The starting design is a 94-residue minibinder aimed at argininosuccinate lyase from Rhodobacterales, possibly just one domain of it.

Target sequence: MKIELSALAALLAIAASGPAIAQERWVYVHNQGDLAIYTVQISHIDTPWPGPDLLGPTTIIQPGSYAFVEPRNHQDYCRFDVVIGYENGQDVTLWDLNLCELADIYVSESGATQVSY

Starting design: QDLYINIKIIGEDDKAPKVFVMLNLKYGAKMLLIAEKDKETGNFKVKENTKLYDAKTKKEISKEPDIEVILNFDELKEKIKEFIEKGKELAKQQ

Here is the predicted structure of the unmutated complex.
């Protein structure tokens, strides 16, 4: 490993993060834009927003690709807001999605969105 | 806990790494720092900004203009540390 990459990894060790409460739920997030998706945050519509990033420190979603995203919730709640964060700092918010029913989210940085069940 | 911290380092060992630091505060602020290394100089082009959101409606209210600086690696390390500490302090004030 090059010394520079090792030094950048040490910067990660400085950034202590708080724990997130883990819950299981699956949804596919498909990147239909031209920018990489760096963060996906999912929160209940009536709780603190936007929630922790669910992709984690080493995962991004490249254009044309997808990822399974496991929001942290218990099974009896269905209404969520989803924030998609991009490599350049742009974000797109998808409001009031029924994650108990839908299986796929297709999104681009323009805000164009389609879902499937 | 009123602060979410996300740090990503993107790029391989022989490429110009990109550092992405995002802090979300529950009072509707997103603090962002993005650093990209110039392989020829070894310095980092660092961009940071803050977006504000209405805590009730969750709609974006404003985005501060980007602040851009050129930093060497030691300066970047200090900048990121200060950036995260500032976010932690703001989160405690609620």
């Amino acid at each position: 490993m090059k010394i520079e990459l090792s030094a950048l990894a040490a910067l990660l060790a400085i950034a202590a993060s708080g724990p997130a409460i883990a819950q299981e739920r699956w949804v596919y997030v498909h990147n239909q834009g031209d920018l990489a998706i760096y963060t996906v945050q999912i929160s209940h519509i009536d709780t603190p927003w936007p929630g922790p990033d669910l992709l984690g420190p080493t995962t991004i979603i490249q254009p044309g690709s997808y990822a399974f995203v496991e929001p942290r919730n218990h099974q009896d709640y269905c209404r969520f807001d989803v924030v998609i964060g991009y490599e350049n700092g742009q974000d797109v918010t998808l409001w009031d999605l029924n994650l108990c029913e839908l299986a796929d989210i297709y999104v681009s940085e323009s805000g164009a969105t389609q879902v499937s069940y | 806990q009123d602060l979410y911290i996300n740090i990503k380092i993107i790029g391989e060992d022989d490429k110009a790494p990109k550092v992405f630091v995002m802090l979300n505060l529950k009072y509707g602020a997103k603090m962002l720092l993005i650093a990209e290394k110039d392989k020829e100089t070894g310095n980092f082009k660092v961009k940071e900004n803050t977006k504000l959101y209405d805590a009730k409606t969750k709609k974006e209210i404003s985005k501060e203009p980007d602040i851009e600086v050129i930093l060497n690696f030691d300066e970047l390390k200090e900048k990121i540390k200060e950036f995260i500490e500032k976010g932690k302090e703001l989160a405690k004030q609620q």

The binder lays four strands across the target. Binder K8 pairs with target D53, binder K18, K30, K51 and K58 meet target E87, D91 and D81, and binder F20 rests against target Y38 and T39. Binder I7, I9, P17 and F73 also touch the target's greasy N-terminal stretch. All structures and effects here are computed, and none is confirmed by experiment. Each trial mutates the incumbent, the best design so far, and is judged against it.

Q: Could you tell me whether F44Y improves predicted affinity for the target?

A: No, predicted affinity is steady. In strand 4, phenylalanine only grazes target E4, while tyrosine's hydroxyl hydrogen-bonds to it. An exposed bond may gain little over bonding to water. The starting design stays.

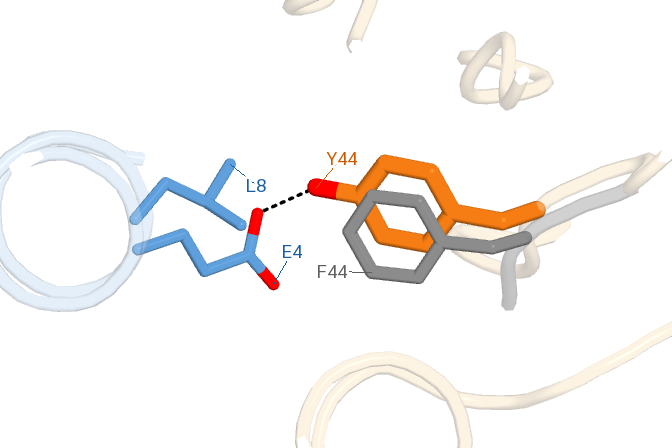
F44Y near target E4 and L8, with the old side chain gray, the new one orange and target residues blue. Dashes in these pictures mark polar contacts in a single prediction; the text counts only contacts that most of the models share.

Q: Would D14E leave the binder binding any differently in the model?

A: Yes, more weakly, so it is dropped. Neither acid at this loop position keeps contact with the target. Binder K18 loses its hydrogen bond to the backbone of target E87, suggesting an indirect effect.

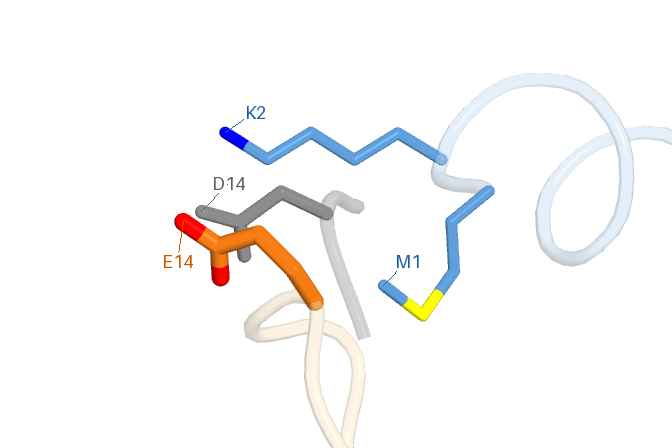
D14E near target M1 and K2.

Q: Does K37F with F73H impair predicted binding?

A: Yes, severely, and the model cannot place the binder reliably. Phenylalanine cannot make strand 3's salt bridge from K37 to target E4, and histidine is more polar than the helix residue that lay against target A7 and L8. Either could be responsible, and neither is kept.

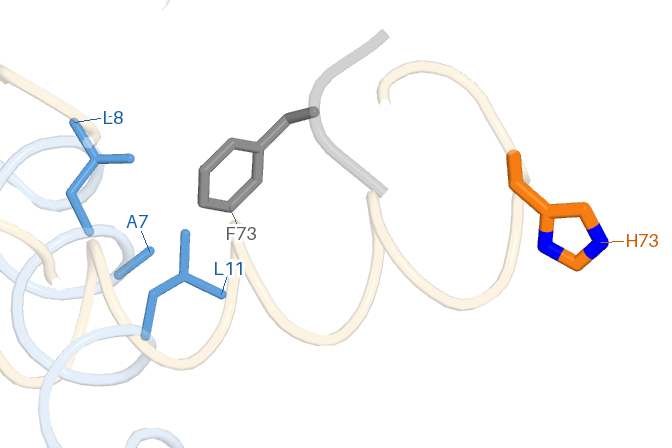
F73H overlaid on the earlier pose, near target A7, L8 and L11.

Q: Is I9E neutral for predicted binding?

A: No, it is highly detrimental and is discarded. The strand 1 isoleucine nestles against target L8 and L12, whereas glutamate only brushes target P57 in a shifted pose. A charge probably suits those greasy surroundings poorly.

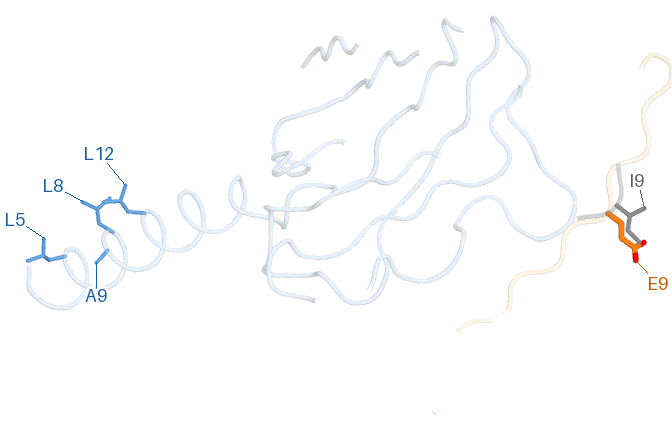
I9E near target L5, L8, A9 and L12.

Q: Any predicted binding benefit from L32A with F73W?

A: None. The pair is a major liability, leaving no trustworthy pose, and is rejected. Alanine shortens the strand 3 side chain covering target G89, while tryptophan adds bulk beside target A7 and L8. Their effects cannot be separated.

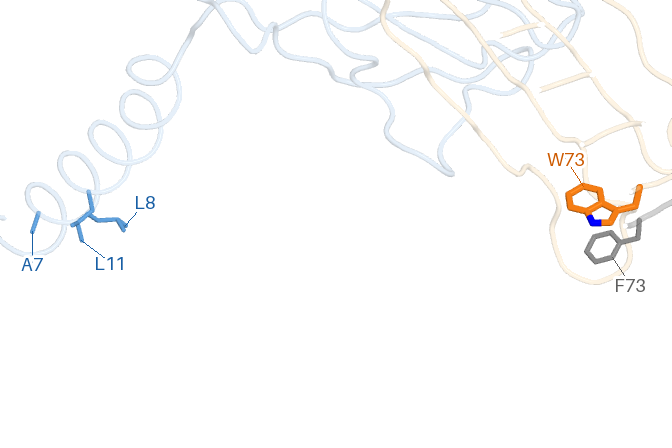
F73W near target A7, L8 and L11.

Q: Is the P17K and F73K variant a stronger binder in the model?

A: Yes, stronger, and it becomes the incumbent. P17 in strand 2 touches target L8, and F73 touches target A7 and L8, but neither lysine has a lasting contact. Those greasy contacts thus appear dispensable. Binder E60 also ceases to crowd the like-charged target D91, which may help, though neither mutation can be credited alone.

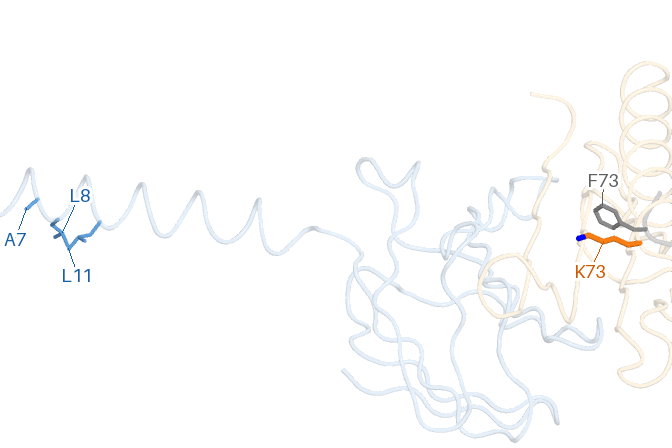
F73K near target A7, L8 and L11.

Q: Can you tell me whether I10E improves predicted affinity?

A: No, predicted affinity drops, and isoleucine stays. Both strand 1 residues lean on target Y38. Glutamate adds a hydrogen bond to it but brings negative charge close to target E87, and that repulsion plausibly outweighs the bond.

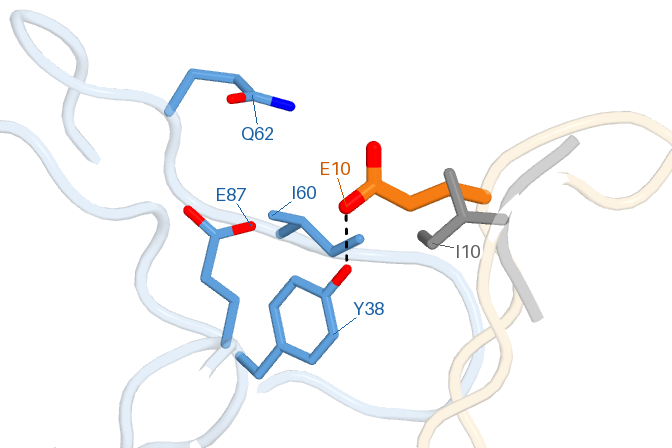
I10E near target Y38, I60 and E87.

Q: Would N6Q with L32F change how the binder is expected to bind?

A: Yes, it is expected to bind much more weakly, so both are dropped. In strand 1, glutamine still touches target D53 but loses asparagine's hydrogen bond. Phenylalanine covers target G89 as leucine does. Both larger residues may fit poorly, but the contacts hardly explain so large a loss.

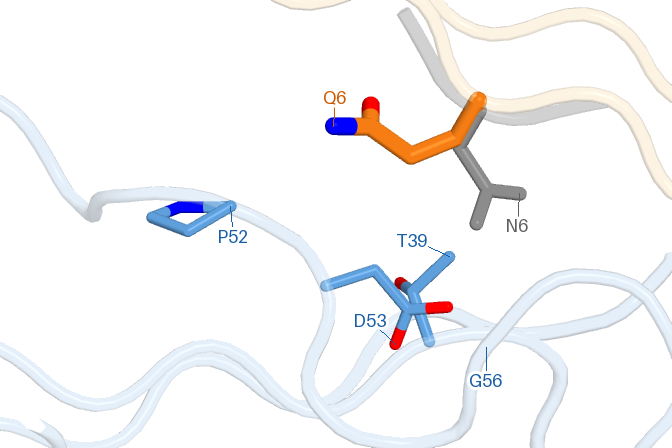
N6Q near target T39, P52, D53 and G56.

Q: Does K51V impair modelled binding?

A: Yes, badly, with no dependable placement of the binder. The strand 4 lysine hydrogen-bonds to the backbone of target G89, near acidic target D91. Valine lacks the reach and the charged tip, which likely explains the loss. Lysine stays.

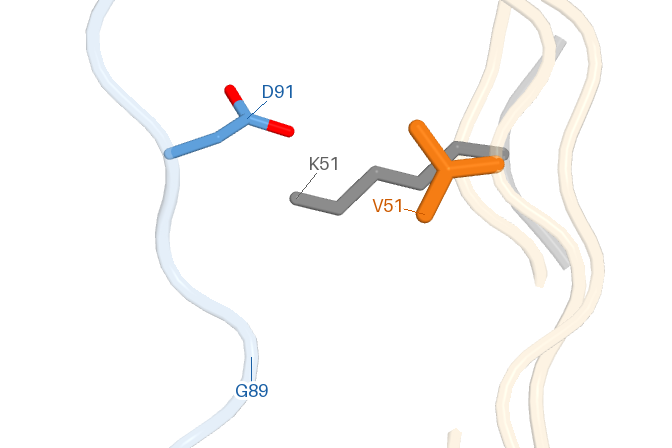
K51V overlaid on the earlier pose, near target G89 and D91.

Q: Is D2E with I10L a neutral change for predicted binding?

A: No, it is detrimental and is set aside. Either acid at loop position 2 merely skims target W49. Leucine keeps isoleucine's contact with target Y38 and adds target I60, so the contacts do not account for the decline.

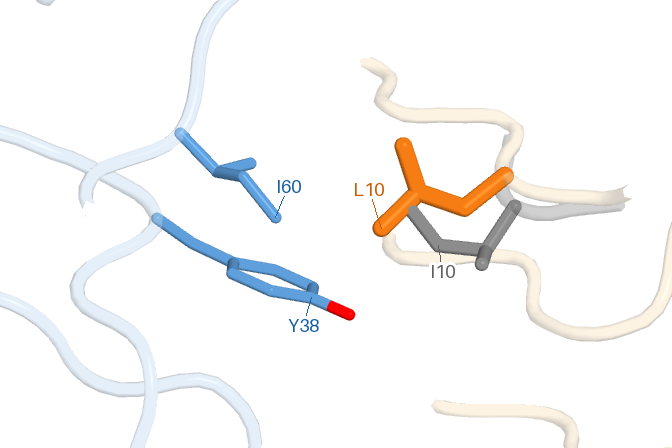
I10L near target Y38 and I60.

Q: Any expected binding benefit from K18I with N24D?

A: None. This strand 2 pair is a serious liability, leaves the pose uncertain and is discarded. Isoleucine cannot reproduce lysine's salt bridge and backbone hydrogen bond with target E87. Aspartate puts a charge where asparagine bonds to target Q41 beside P50. Either change could do the damage.

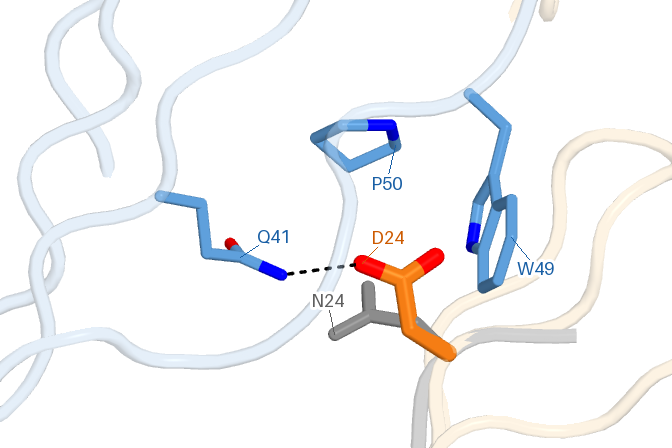
N24D near target Q41, W49 and P50.

Q: Is the K18Q and K26R variant predicted to be a stronger binder?

A: No, it is predicted to bind about as well, and the incumbent stands. Glutamine gives up the salt bridge to target E87 but keeps the backbone bond and adds a hydrogen bond to target Y38. In the loop, arginine touches target W49 less than lysine does. Hydrogen bonding may therefore suffice at position 18.

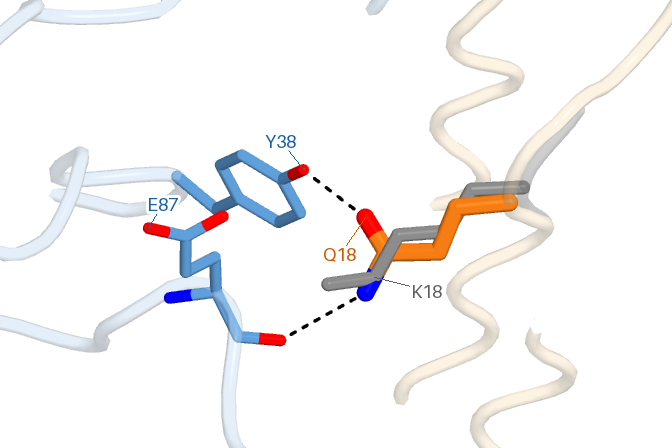
K18Q near target Y38 and E87.

Q: Could you say whether L25A improves computed affinity?

A: No, computed affinity holds steady, and leucine stays. Both residues at this strand 2 position only graze target W49, so there is probably little to lose. Binder K58 gains a bond to the backbone of target I45 without evident benefit.

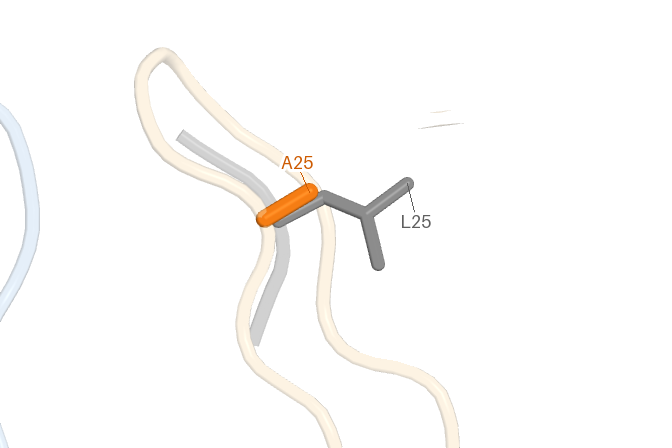
L25A, with no target residue close enough to draw.

Q: Would K58D alter binding in the model?

A: Yes, modelled binding is far weaker, so lysine stays. This loop residue forms a salt bridge with target D81 and hydrogen-bonds to target S43 and the backbone of H44 and T47. Aspartate retains only contact with target W95, and the pose moves. A short acid seems ill suited to a site that welcomes a positive hydrogen-bond donor.

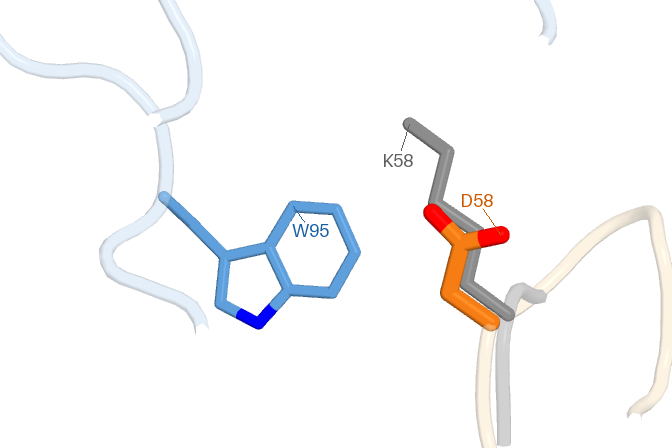
K58D near target W95, with the old binder overlaid on the variant's pose.

Q: Does I34N with A55Y impair predicted binding?

A: Yes, heavily, and both are dropped. In strand 3, asparagine loses isoleucine's contact with target N88. Loop residue A55 hardly reaches the target, whereas tyrosine bonds to target S43 and presses against T47 through P50 and W95. However, the pose shifts, and binder K18 and K58 lose backbone bonds to target E87 and T47. Tyrosine may crowd the K58 site, though it is not tested alone.

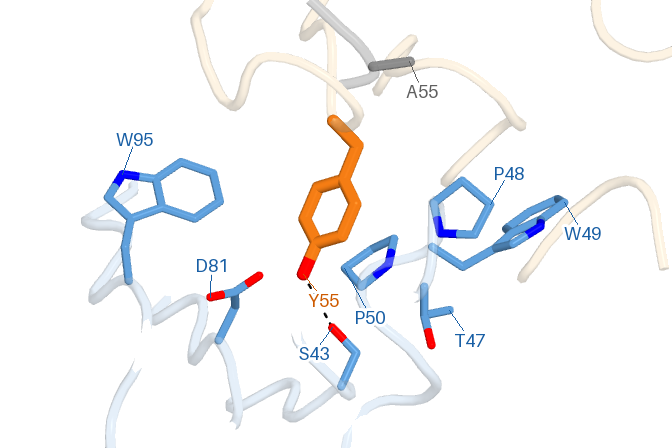
A55Y near target S43, T47, W49 and W95, with the old binder overlaid on the variant's pose.

Q: Is K30R neutral as far as predicted binding goes?

A: No, it is beneficial and joins the incumbent. In strand 3, arginine preserves lysine's salt bridge to target D91 and adds a hydrogen bond to the backbone of target G89. Its broad, forked tip probably serves both partners more easily. Binder K59 also gains contact with target W95.

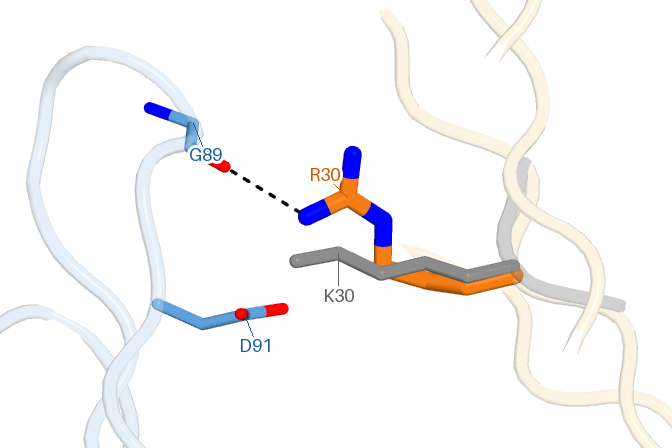
K30R near target G89 and D91.

Q: Any modelled binding benefit from K58Y?

A: None. It is a severe liability and is rejected. Tyrosine holds no lasting target contact, forfeiting lysine's hydrogen bonds and its bridge to target D81. The pose moves, and binder I10 leaves target Y38. As with aspartate, losing the long, positive side chain is the likely cause.

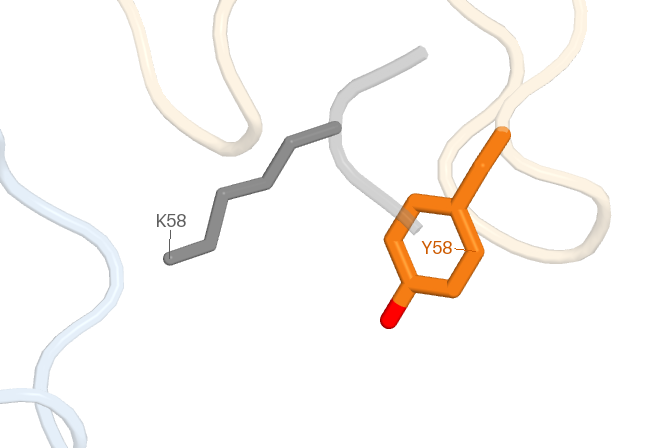
K58Y with the old binder overlaid on the variant's pose and no target residue close enough to draw.

Q: Is the N24L variant expected to be a stronger binder?

A: No, it is expected to be far weaker, so asparagine stays. Leucine keeps contact with target P50 and adds target W49, but cannot hydrogen-bond to target Q41. Leaving that amide without its partner may cost more than the extra packing returns.

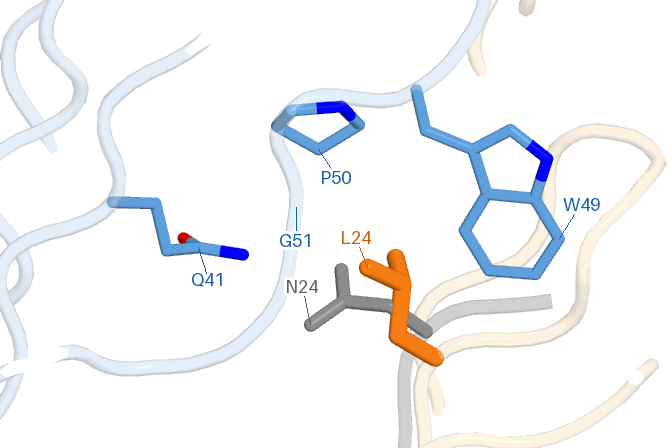
N24L near target Q41, W49 and P50.

Q: Would you tell me whether Q1F with L25Y improves predicted affinity?

A: No, predicted affinity drops, and neither is kept. Phenylalanine loses the N-terminal glutamine's faint contact with target W49, and tyrosine skims that residue just as leucine does. Such marginal contacts leave the decline unexplained.

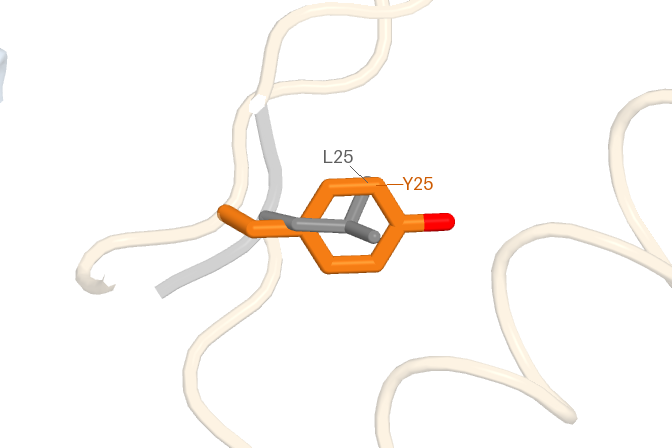
L25Y, with no target residue close enough to draw.

The best design overall carries P17K, K30R and F73K. It is predicted to bind better than the start, with a confidently modelled interface.

Final design: QDLYINIKIIGEDDKAKKVFVMLNLKYGARMLLIAEKDKETGNFKVKENTKLYDAKTKKEISKEPDIEVILNKDELKEKIKEFIEKGKELAKQQ

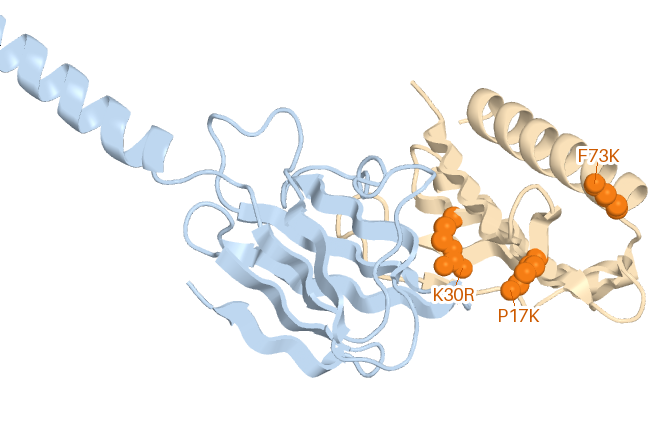
The final complex, with the target pale blue, the binder pale orange and the mutated side chains as orange spheres.

The predictions favor long, positive binder side chains facing the target's acids: K58 at target D81 and the nearby loop backbone, and R30 and K51 around target G89 and D91. They favor a hydrogen-bond donor at binder position 18 for target E87, asparagine at 24 for target Q41, and isoleucine at 10 against target Y38. Binder K8 at target D53, F20 and M22 at target T39, and Y53 at target D91 also persist, though none is tested by mutation.

The predictions disfavor acids at binder positions 9, 10 and 58, and trading the polar anchors at 24, 51 or 58 for greasy or aromatic residues. The final design does without the target's N-terminal stretch, and extra packing appears to be worth little when it costs an established hydrogen bond.